Client: The target is the ribonuclease P protein component from Helicobacter, possibly one domain of it, and the starting binder is an antibody Fv. How does the starting design sit?
Target: MNTLKNKAEFDFVYKNGRRHYGEFFNLYVLNFSHPSLQKREFSYKEKKILSSFCNAREKFFLGLSVSKKIGNSPERNKIKRRFRAFCRQYHHLFPETIIIFMAKDGVSAMQYAQMEKEILGFLPKVAGKKSA
Starting design: VH: DVQLQESGPSLVKPSQTLSLTCSVTGDSISSGLWSWIRKFPGNRLEYMGYVFYNGATYYNPSLKSRISITRDTSKNQYYLDLNSVTTEDTATYYCANYFKDYWGQGTLVTVSA VL: DIVLTQSPATLSVTPGNSVSLSCRASQSIDEFLHWYQQKSHESPRLLIKYVSTRASGIPSRFRGRGRGTRFRLSINSVETEDFGMYFCQQTFPPTITFGGGTKLEIK

Predicted starting complex, target first:
């Protein structure tokens, strides 16, 4: 699985993806093969970004936004490690998908099982219809 | 209440395909992950794999060449096919919902000539 | 492959006493360790998920601890209904495996 590399890639997902606003984190999720995305007009820069996602060998990308206000370095690293583990476990279930995890205040108190259930509940809503 | 019930043959001959059905009531298999687990004689458990509502699967690497887990959302059922069985595949087979901790009662399948 | 080794294989206890069951992973599995109970003639039941989070309806006498490679399930004041098999399970990506189990039996 791949990681988002720069602000332009994050901004593309923020602009074009679906949003989930949770108590302790937000998600921004883009299925870059979804039919509604293919009908949008993009700038040259945006077309280049979308093409880079579509041409990747592995078609799953993750992004992490965990600001310094969330906690100290060990606390932030724990949160990042949990989300990376989630993606490692489940990315094969969501091909052609980009997920950004944005931590909010209080995320350190959240149980992994709660995060897992919440993300798995939202991700199917953004998948394109490719099977019955 | 959610209920899971395994069904299929209790006796299968070596080299044949073991086919089981899990019937789910009280919840829809259009969401979540749906698993097969087996328990061997001697109380050893093995996680076999799961199917996600969109058809994507995970298979235990030890079974990957022989296992298929599929679903039929219109019947609210999911299925296990295990090819080329041997006597070492004799076990009690359970279906289970991975996250909601619901299990079927299990069905003993004996592989014997 | 991640191997989970449970010890002891059999643990005999008088009801009312407390016990601790061990699960050891062959490599770090972080917090991705779960505990199941299986009584005779019943299906497995989830006790603890992610080391220390009790599943719904599980009595507080069941407690889990650990991190990395070493994990324990404690049962305070064992009750007669607690006898049976206990399995640890890991879900550290990409695999899912069970330990060999510990039989908890009356002394």
């Amino acid at each position: 699985m791949n990681t988002l590399k720069n602000k332009a890639e994050f901004d593309f997902v923020y602009k074009n993806g679906r949003r989930h606003y949770g108590e302790f984190f937000n998600l921004y999720v883009l299925n870059f093969s979804h039919p509604s995305l293919q009908k949008r007009e993009f700038s040259y820069k945006e077309k280049k970004i979308l093409s880079s996602f579509c041409n990747a060998r592995e078609k799953f990308f993750l992004g992490l936004s965990v600001s310094k206000k969330i906690g100290n370095s060990p606390e932030r690293n724990k949160i990042k490690r949990r989300f990376r583990a989630f993606c490692r476990q489940y990315h094969h279930l969501f091909p052609e998908t980009i997920i950004i995890f944005m931590a909010k205040d209080g995320v350190s108190a959240m149980q992994y099982a709660q995060m897992e259930k919440e993300i798995l509940g939202f991700l199917p809503k953004v998948a394109g219809k490719k099977s019955a | 209440d959610v209920q899971l019930q395994e069904s299929g043959p209790s006796l299968v001959k070596p080299s044949q395909t073991l086919s089981l059905t899990c019937s789910v009531t009280g919840d829809s298999i259009s969401s979540g992950l749906w698993s097969w687990i087996r328990k061997f004689p001697g109380n050893r458990l093995e996680y076999m794999g799961y199917v996600f509502y969109n058809g994507a699967t995970y298979y235990n690497p030890s079974l990957k060449s022989r296992i298929s887990i599929t679903r039929d959302t219109s019947k609210n059922q999911y299925y296990l096919d295990l090819n080329s069985v041997t006597t070492e595949d004799t076990a009690t087979y359970y279906c289970a919902n991975y996250f909601k901790d619901y299990w079927g009662q299990g069905t003993l399948v004996t592989v014997s000539a | 492959d991640i191997v989970l080794t449970q010890s002891p294989a059999t643990l005999s206890v008088t009801p009312g006493n407390s016990v601790s069951l061990s699960c050891r992973a062959s490599q770090s599995i972080d917090e991705f360790l779960h505990w199941y109970q299986q009584k005779s003639h019943e299906s497995p039941r989830l006790l603890i998920k992610y080391v220390s989070t009790r599943a719904s309806g599980i009595p507080s006498r069941f407690r889990g601890r650990g991190r990395g490679t070493r994990f324990r399930l404690s049962i305070n004041s064992v009750e007669t209904e607690d006898f049976g098999m206990y399995f640890c399970q890991q879900t550290f990506p990409p695999t899912i495996t069970f330990g060999g189990g510990t039989k908890l039996e009356i002394k």

Consultant: Every structure and every verdict here is computed; nothing is measured, and whether any design really binds is unknown. Numbering runs sequentially along each chain. The modelled Fv sits mainly on target helices. HC CDR2 covers one end: Tyr50 hydrogen-bonds to target His92 and packs on Leu93, Phe52 packs on Leu93 and Phe94, and Tyr53 reaches Pro124. In HC CDR3, Phe99 packs on Glu116 and Leu120. On the LC, Phe32 lies against Ala85 and Tyr112, Tyr50 touches Tyr112, Ala113 and Glu116, and Pro93 rests on Arg88 and Gln89. LC Asp30 and Glu31 pair with Arg81 and Arg82.

Client: The first variant combines HC phenylalanine 52 to tyrosine with LC tyrosine 50 to tryptophan. What do those residues do in the template, and how does the variant fare?

Consultant: HC Phe52 is a CDR2 residue packed on target Leu93 and Phe94. LC Tyr50, also in CDR2, packs on Tyr112, Ala113 and Glu116 and hydrogen-bonds to Glu116. The pair is strongly disfavored by the calculation, so the template stays. The model settles on no dependable pose, leaving no new contacts to read. One plausible factor is the polar hydroxyl that tyrosine brings to a greasy patch.

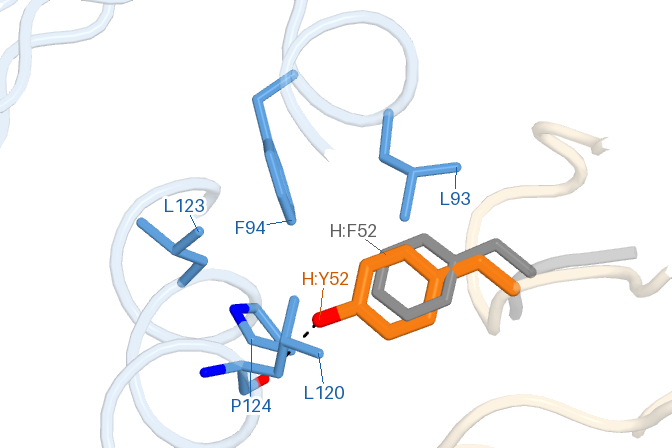
HC phenylalanine 52 to tyrosine, with the old side chain gray, the new one orange and target residues including Leu93, Phe94 and Pro124 blue. These views use one predicted model apiece and draw its polar contacts as dashes; a bond that most other predictions lack is treated as absent in the text.

Client: Next come two LC CDR3 mutations, threonine 91 to serine and proline 93 to asparagine. What is at stake there?

Consultant: Thr91 only grazes target Gln89, while Pro93 packs on Arg88 and Gln89. This variant is favored by the calculation and becomes the template. Ser91 still only grazes Gln89, but Asn93 now hydrogen-bonds to it through its own backbone. Neighboring LC Phe92 gains packing and a backbone hydrogen bond at Arg88. HC CDR2 gives up some contacts, including Tyr53's hydrogen bond to Pro124. Perhaps losing proline's rigid ring lets the loop settle closer, though the two mutations are not separated.

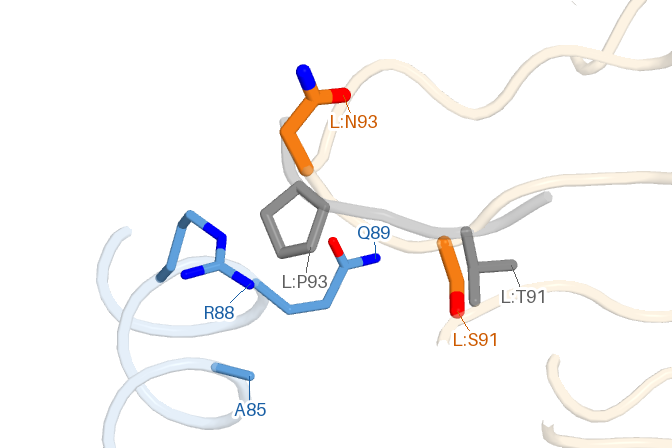
LC proline 93 to asparagine and threonine 91 to serine, near target Ala85, Arg88 and Gln89.

Client: Onto that template go HC glycine 55 to tyrosine, HC aspartate 101 to glutamate and LC serine 91 to tyrosine. What do the old residues touch?

Consultant: HC Gly55, in CDR2, has no steady target contact. HC Asp101, in CDR3, forms a salt bridge with target Lys117, and LC Ser91 just brushes Gln89. The calculation again favors the change, and this variant is the new template. Glu101 keeps the salt bridge, as its matching charge would suggest. Tyr91 hydrogen-bonds to Gln89 through its backbone, and LC Phe32 now packs on Gln89 too. HC Tyr55 still finds no steady partner. Which of the three mutations matters most remains open.

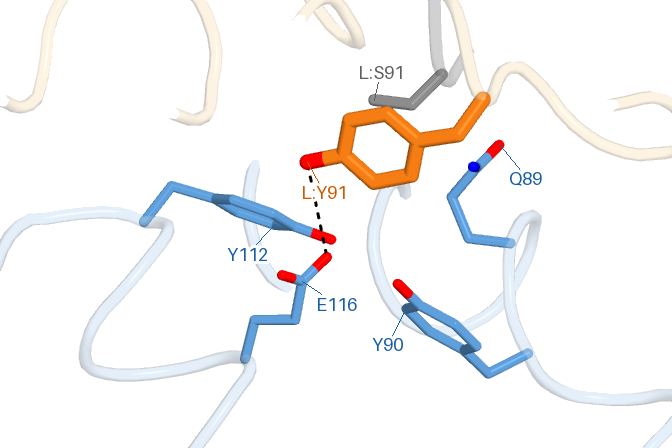
LC serine 91 to tyrosine, near target Gln89, Tyr90, Tyr112 and Glu116.

Client: What about HC leucine 33 to methionine, HC phenylalanine 99 to asparagine and LC phenylalanine 32 to tryptophan together?

Consultant: HC Leu33, in CDR1, lightly contacts target Leu93. HC Phe99 packs on Lys117 and Leu120, and LC Phe32, in CDR1, packs on Ala85, Gln89 and Tyr112. This combination is strongly disfavored by the calculation, and the template holds. With no reliable pose, the new contacts cannot be described. Asparagine's polar side chain is a poor match for Leu120, which may contribute.

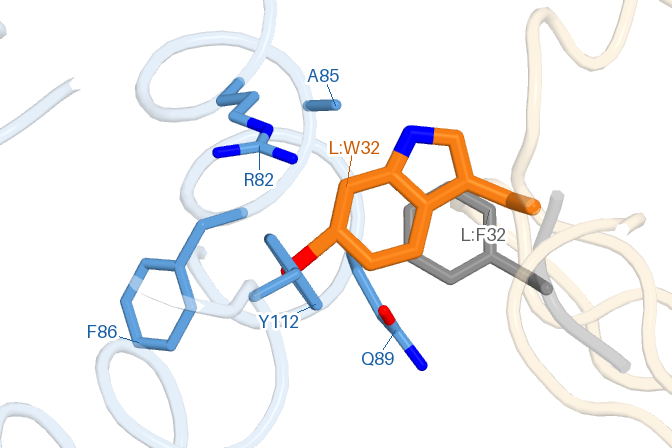
LC phenylalanine 32 to tryptophan, near target Arg82, Ala85, Phe86, Gln89 and Tyr112.

Client: Another variant pairs HC glycine 32 to arginine with LC phenylalanine 32 to glycine. How do these two positions compare?

Consultant: They differ greatly. HC Gly32, in CDR1, makes only slight contact with target Pro124, whereas LC Phe32 fills the space by Ala85, Gln89 and Tyr112. The verdict is strongly disfavored, and the template is kept. The modelled complex is too uncertain to show replacement contacts. Glycine has no side chain with which to replace the lost ring, a likely part of the problem, but the arginine is not cleared either.

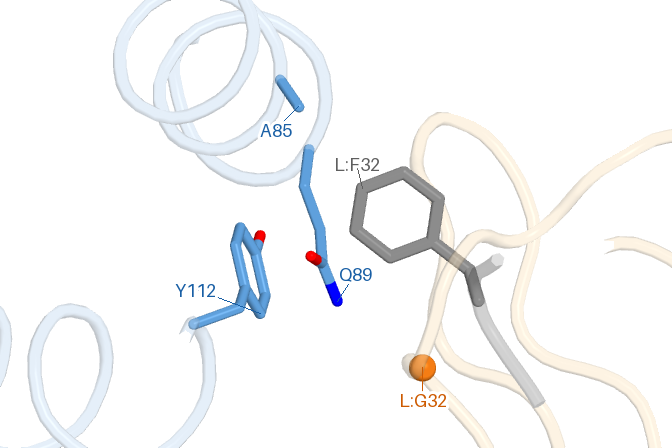
LC phenylalanine 32 to glycine, near target Ala85, Gln89 and Tyr112.

Client: Suppose HC phenylalanine 99 becomes tyrosine and LC tyrosine 91 becomes aspartate. Does either touch the target directly?

Consultant: Both do. HC Phe99 packs on target Lys117 and Leu120, and LC Tyr91 hydrogen-bonds to Gln89 through its backbone. The calculation strongly disfavors the pair, so nothing is carried forward. Again the prediction gives no trustworthy placement. Tyrosine's added hydroxyl may sit poorly near Leu120, though the new aspartate could equally be responsible.

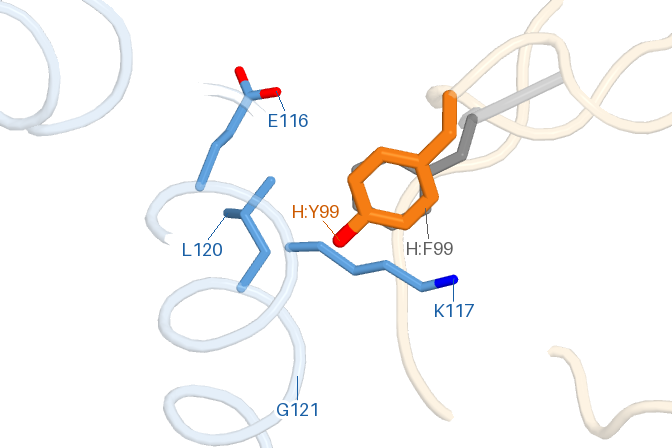
HC phenylalanine 99 to tyrosine, near target Glu116, Lys117, Leu120 and Gly121.

Client: Now three CDR3 mutations: HC glutamate 101 to isoleucine, LC tyrosine 91 to histidine and LC phenylalanine 92 to leucine. Which contacts are exposed to change?

Consultant: HC Glu101's salt bridge with target Lys117, LC Tyr91's backbone hydrogen bond to Gln89, and LC Phe92's packing on Arg88. Strongly disfavored, says the calculation, and the template remains. His91 keeps the hydrogen bond and adds packing on Gln89, and Leu92 still packs on Arg88, but Ile101 touches nothing steadily. The whole pose shifts, with HC Asn54 losing its hydrogen bond to Leu93. An uncharged isoleucine cannot pair with Lys117, which probably hurts.

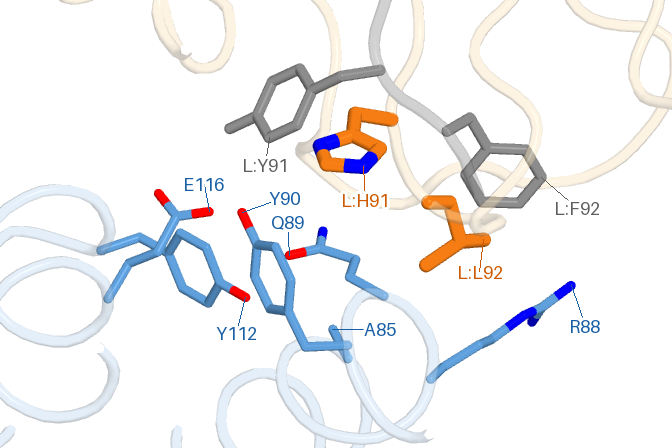
LC tyrosine 91 to histidine and phenylalanine 92 to leucine, near target Arg88, Gln89 and Tyr112.

Client: HC phenylalanine 52 to leucine comes with LC phenylalanine 92 to valine. Both stay nonpolar; what do the originals hold?

Consultant: In the template, HC Phe52 packs on target Leu93, Phe94 and Pro124, and LC Phe92 packs on Arg88. Even so, this variant is strongly disfavored by the calculation and is set aside. Leu52 keeps only Pro124, Val92 merely skims Gln89, and the pose shifts. HC Tyr55 picks up Leu93, without rescuing the ranking. Both replacements are smaller and lack an aromatic ring, so lost coverage is a reasonable suspicion.

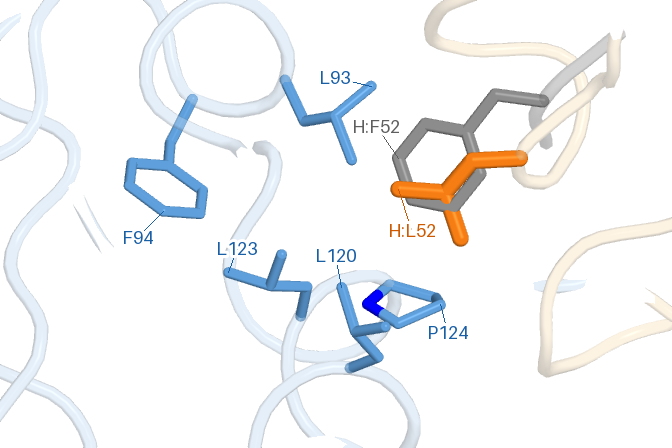
HC phenylalanine 52 to leucine, near target Leu93, Phe94, Leu120 and Pro124.

Client: The same HC phenylalanine 52 to leucine also appears with HC tyrosine 98 to asparagine. What does Tyr98 contribute?

Consultant: It is a CDR3 residue that packs on target Tyr90 and hydrogen-bonds to it, while Phe52 covers Leu93, Phe94 and Pro124. The pairing is strongly disfavored, leaving the template unchanged. No pose is firm enough to interpret. Both mutations remove an aromatic ring from the interface, a plausible shared weakness.

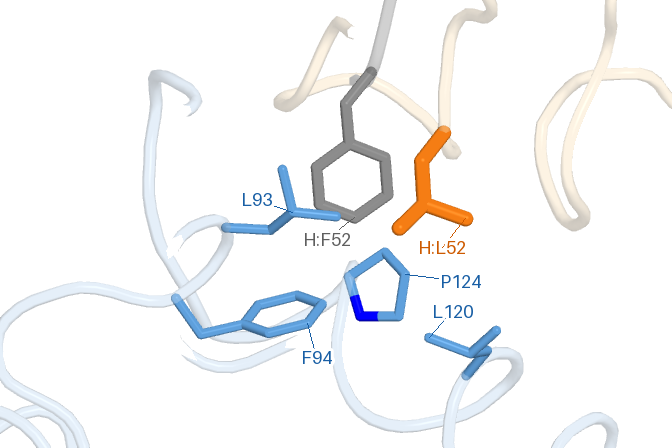
HC phenylalanine 52 to leucine in the variant with HC tyrosine 98 to asparagine, near target Leu93, Phe94, Leu120 and Pro124.

Client: Then LC phenylalanine 32 to leucine joins LC phenylalanine 92 to tyrosine. Where do those rings sit?

Consultant: LC Phe32 packs on target Ala85, Gln89 and Tyr112; LC Phe92 packs on Arg88. Here too the calculation strongly disfavors the variant, and the template stands. Leu32 retains only Tyr112, whereas Tyr92 still packs on Arg88. LC Asn93 loses its backbone hydrogen bond to Arg88. Leucine's smaller, non-aromatic side chain may cover too little, but Tyr92 is not ruled out as a cause.

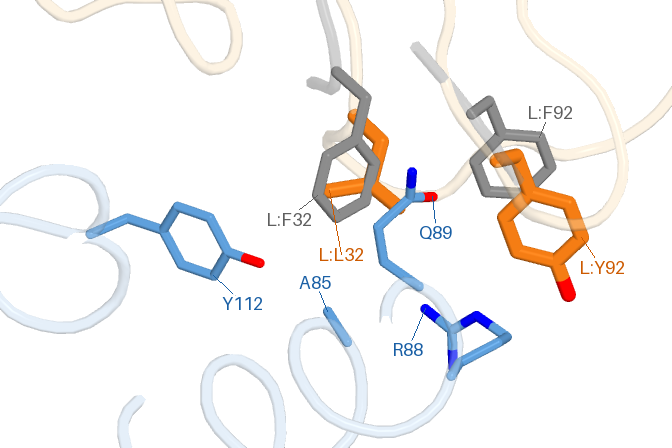
LC phenylalanine 32 to leucine and phenylalanine 92 to tyrosine, near target Ala85, Arg88, Gln89 and Tyr112.

Client: Two tyrosines numbered 50 change together: HC tyrosine 50 to valine and LC tyrosine 50 to histidine. What do they touch?

Consultant: HC Tyr50 hydrogen-bonds to target His92 and packs on Leu93; LC Tyr50 packs on Tyr112. The variant is neither favored nor disfavored by the calculation, so the template is retained. Val50 makes no steady contact, while His50 still packs on Tyr112. LC Glu31 gains a salt bridge with Arg81, which might offset some of the loss.

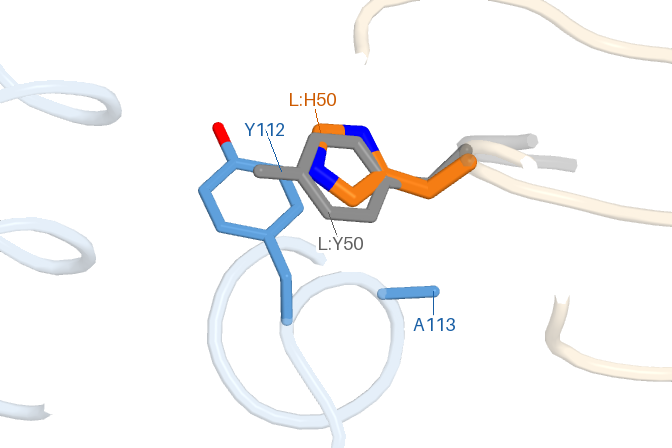
LC tyrosine 50 to histidine, near target Tyr112 and Ala113.

Client: How about HC tyrosine 53 to methionine with LC phenylalanine 92 to glutamate?

Consultant: HC Tyr53, in CDR2, packs on target Pro124 and Ala127, and LC Phe92 packs on Arg88. The calculation comes down strongly against the pair, which is disfavored and not carried forward. The new arrangement is unresolved. Glutamate's charge is opposite to arginine's, yet that evidently does not save the variant; the loss of two aromatic rings may matter more.

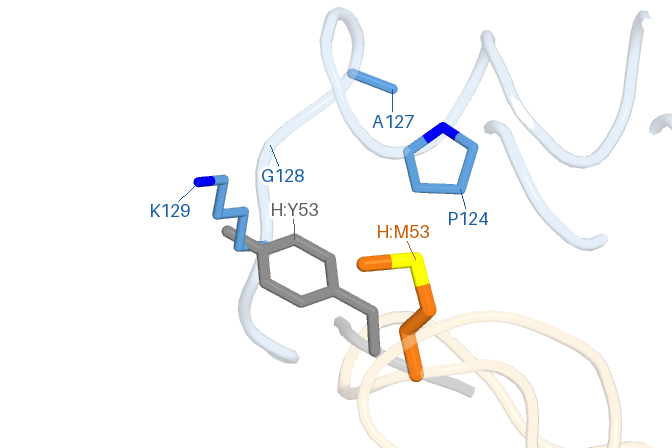
HC tyrosine 53 to methionine, near target Pro124, Ala127, Gly128 and Lys129.

Client: Consider HC tyrosine 98 to isoleucine alongside LC threonine 53 to asparagine. What is their present role?

Consultant: HC Tyr98 packs on and hydrogen-bonds to target Tyr90. LC Thr53, in CDR2, hydrogen-bonds to Gln111 and packs on Gln111 and Ala113. Together the mutations are strongly disfavored by the calculation, and the template persists. The model offers no settled binding mode. Isoleucine's side chain cannot hydrogen-bond to Tyr90, a likely handicap, but the effect of Asn53 is not isolated.

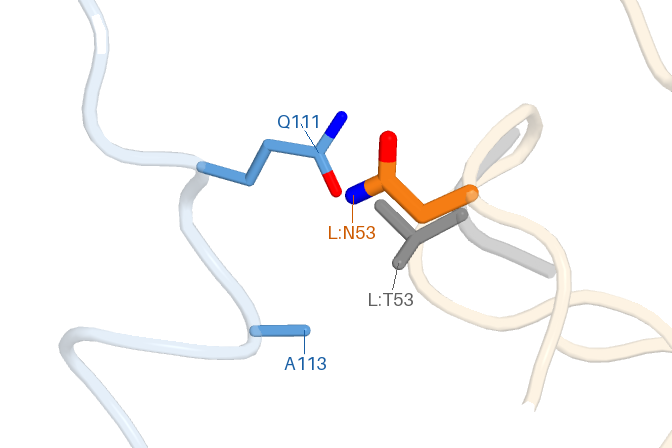
LC threonine 53 to asparagine, with the variant laid onto the earlier design's pose near target Gln111 and Ala113.

Client: A triple variant has HC phenylalanine 52 to leucine, HC tyrosine 98 to glutamate and LC phenylalanine 32 to tyrosine. What do the three hold in place?

Consultant: HC Phe52 holds target Leu93, Phe94 and Pro124, HC Tyr98 holds Tyr90, and LC Phe32 holds Ala85, Gln89 and Tyr112. Strongly disfavored is the result, with no change of template. The predicted pose is a different one: Leu52 packs on Leu93 and Pro95, Glu98 has no steady contact, and LC Tyr32 meets Glu58 and His91. Replacing an aromatic ring with a charged side chain at HC 98 may help unseat the original pose.

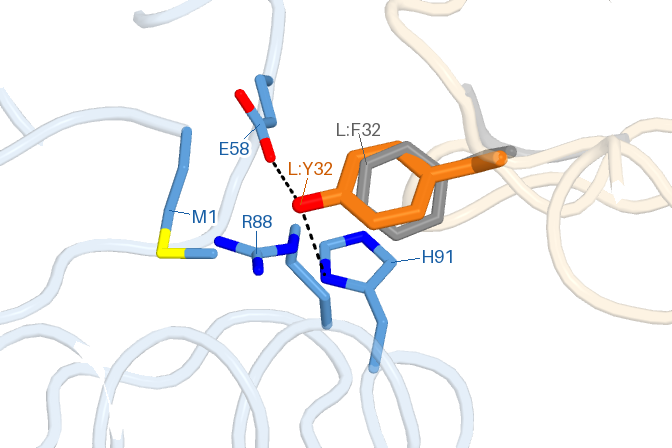
LC phenylalanine 32 to tyrosine, with the old binder laid onto the new pose near target Met1, Glu58, Arg88 and His91.

Client: What if HC tyrosine 98 and HC phenylalanine 99 both become tryptophan, and LC tyrosine 50 becomes isoleucine?

Consultant: HC Tyr98 engages target Tyr90, HC Phe99 packs on Lys117 and Leu120, and LC Tyr50 packs on Tyr112. The calculation strongly disfavors this variant, and the template survives. Yet both tryptophans keep their predecessors' contacts, and Ile50 adds Ala113 to Tyr112. Losses appear elsewhere, at HC Tyr53, LC Thr53 and LC Asn93. The contacts do not fully explain so large a drop; tryptophan's bulk may strain the fit.

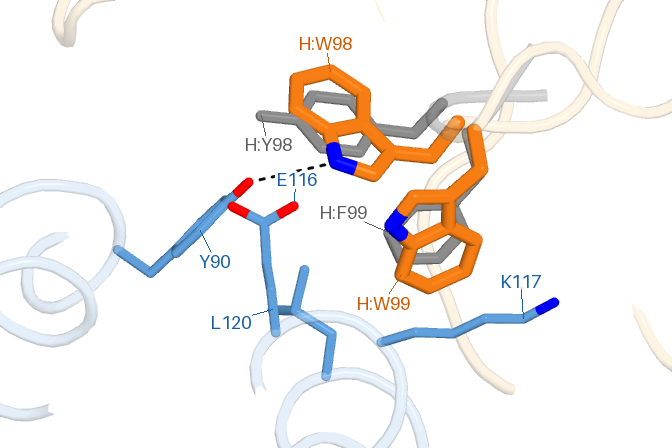
HC tyrosine 98 to tryptophan and phenylalanine 99 to tryptophan, near target Tyr90, Glu116, Lys117 and Leu120.

Client: HC phenylalanine 99 to leucine is paired with LC lysine 49 to arginine. What does each start from?

Consultant: HC Phe99 packs on target Lys117 and Leu120, and LC Lys49, a framework residue, packs on Ala113. The outcome is level, neither favored nor disfavored, so the template is unchanged. Leu99 keeps Lys117, HC Tyr98 takes up packing on Leu120, and Arg49 still packs on Ala113. Both mutations preserve basic character, nonpolar at HC 99 and positive at LC 49, which may be why little changes.

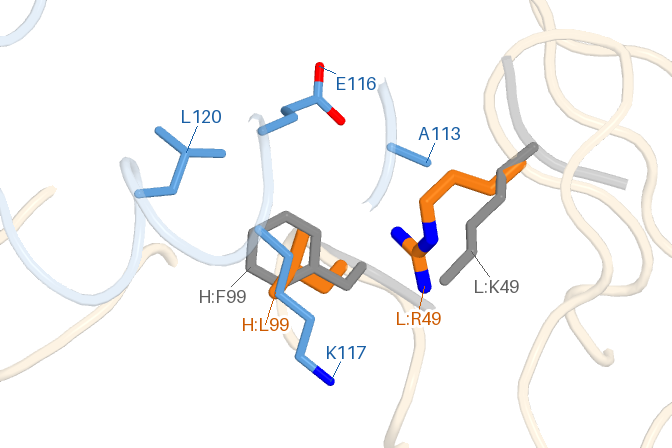
HC phenylalanine 99 to leucine and LC lysine 49 to arginine, near target Ala113, Glu116, Lys117 and Leu120.

Client: And HC tyrosine 50 to phenylalanine, LC tyrosine 50 to phenylalanine and LC tyrosine 91 to asparagine?

Consultant: HC Tyr50 contacts target His92 and Leu93, LC Tyr50 packs on Tyr112, and LC Tyr91 hydrogen-bonds to Gln89 through its backbone. This variant is strongly disfavored by the calculation, and the template is not replaced. Its pose is too uncertain to compare contacts. Phenylalanine cannot make the side-chain hydrogen bond to His92, but valine at HC 50 could not either and was tolerated in its pairing, so the cause stays unclear.

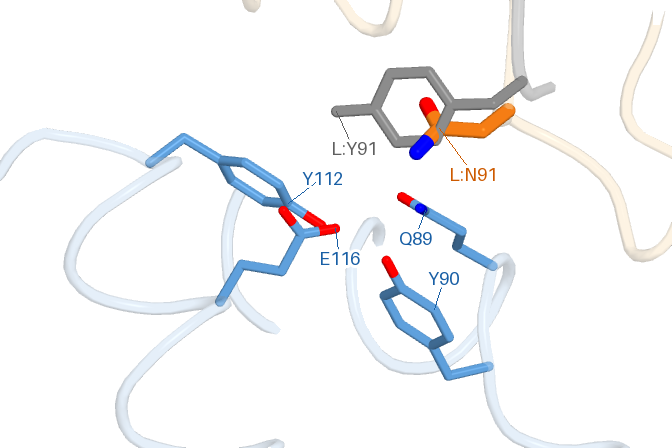
LC tyrosine 91 to asparagine, near target Gln89, Tyr90, Tyr112 and Glu116.

Client: Which design stands at the end?

Consultant: The one carrying HC Tyr55 and Glu101 with LC Tyr91 and Asn93. It is strongly favored over the starting design by the calculation, and its modelled interface is confident.
Final design: VH: DVQLQESGPSLVKPSQTLSLTCSVTGDSISSGLWSWIRKFPGNRLEYMGYVFYNYATYYNPSLKSRISITRDTSKNQYYLDLNSVTTEDTATYYCANYFKEYWGQGTLVTVSA VL: DIVLTQSPATLSVTPGNSVSLSCRASQSIDEFLHWYQQKSHESPRLLIKYVSTRASGIPSRFRGRGRGTRFRLSINSVETEDFGMYFCQQYFNPTITFGGGTKLEIK

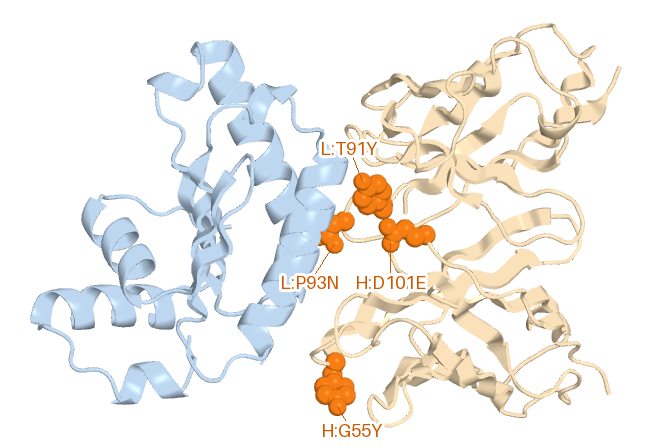
The whole final complex, with the target pale blue, the binder pale orange and the side chains that differ from the start shown as orange spheres.

Client: So what does this target want from a binder?

Consultant: The predictions favor aromatic side chains at several anchor points. HC Phe52 covers Leu93, Phe94 and Pro124; every variant with tyrosine or leucine there is strongly disfavored. LC Phe32 fits against Ala85, Gln89 and Tyr112, and larger, smaller and more polar replacements all appear in disfavored variants. The same holds for changes to HC Tyr98 at Tyr90 and LC Phe92 at Arg88. These mutations always come in combination, so the blame is shared.

HC 99 seems to want a nonpolar side chain of moderate size: leucine is tolerated, while asparagine, tyrosine and tryptophan occur in disfavored variants. An acid at HC 101 suits Lys117. On the LC, Tyr91 and Asn93 support backbone hydrogen bonds to Gln89, and a positive residue at 49 sits acceptably by Ala113. The two positions numbered 50 look more forgiving, since valine on the HC with histidine on the LC costs little. What the predictions advise against is trimming the aromatic anchors, or putting polar or charged groups where they meet the target's greasy patches.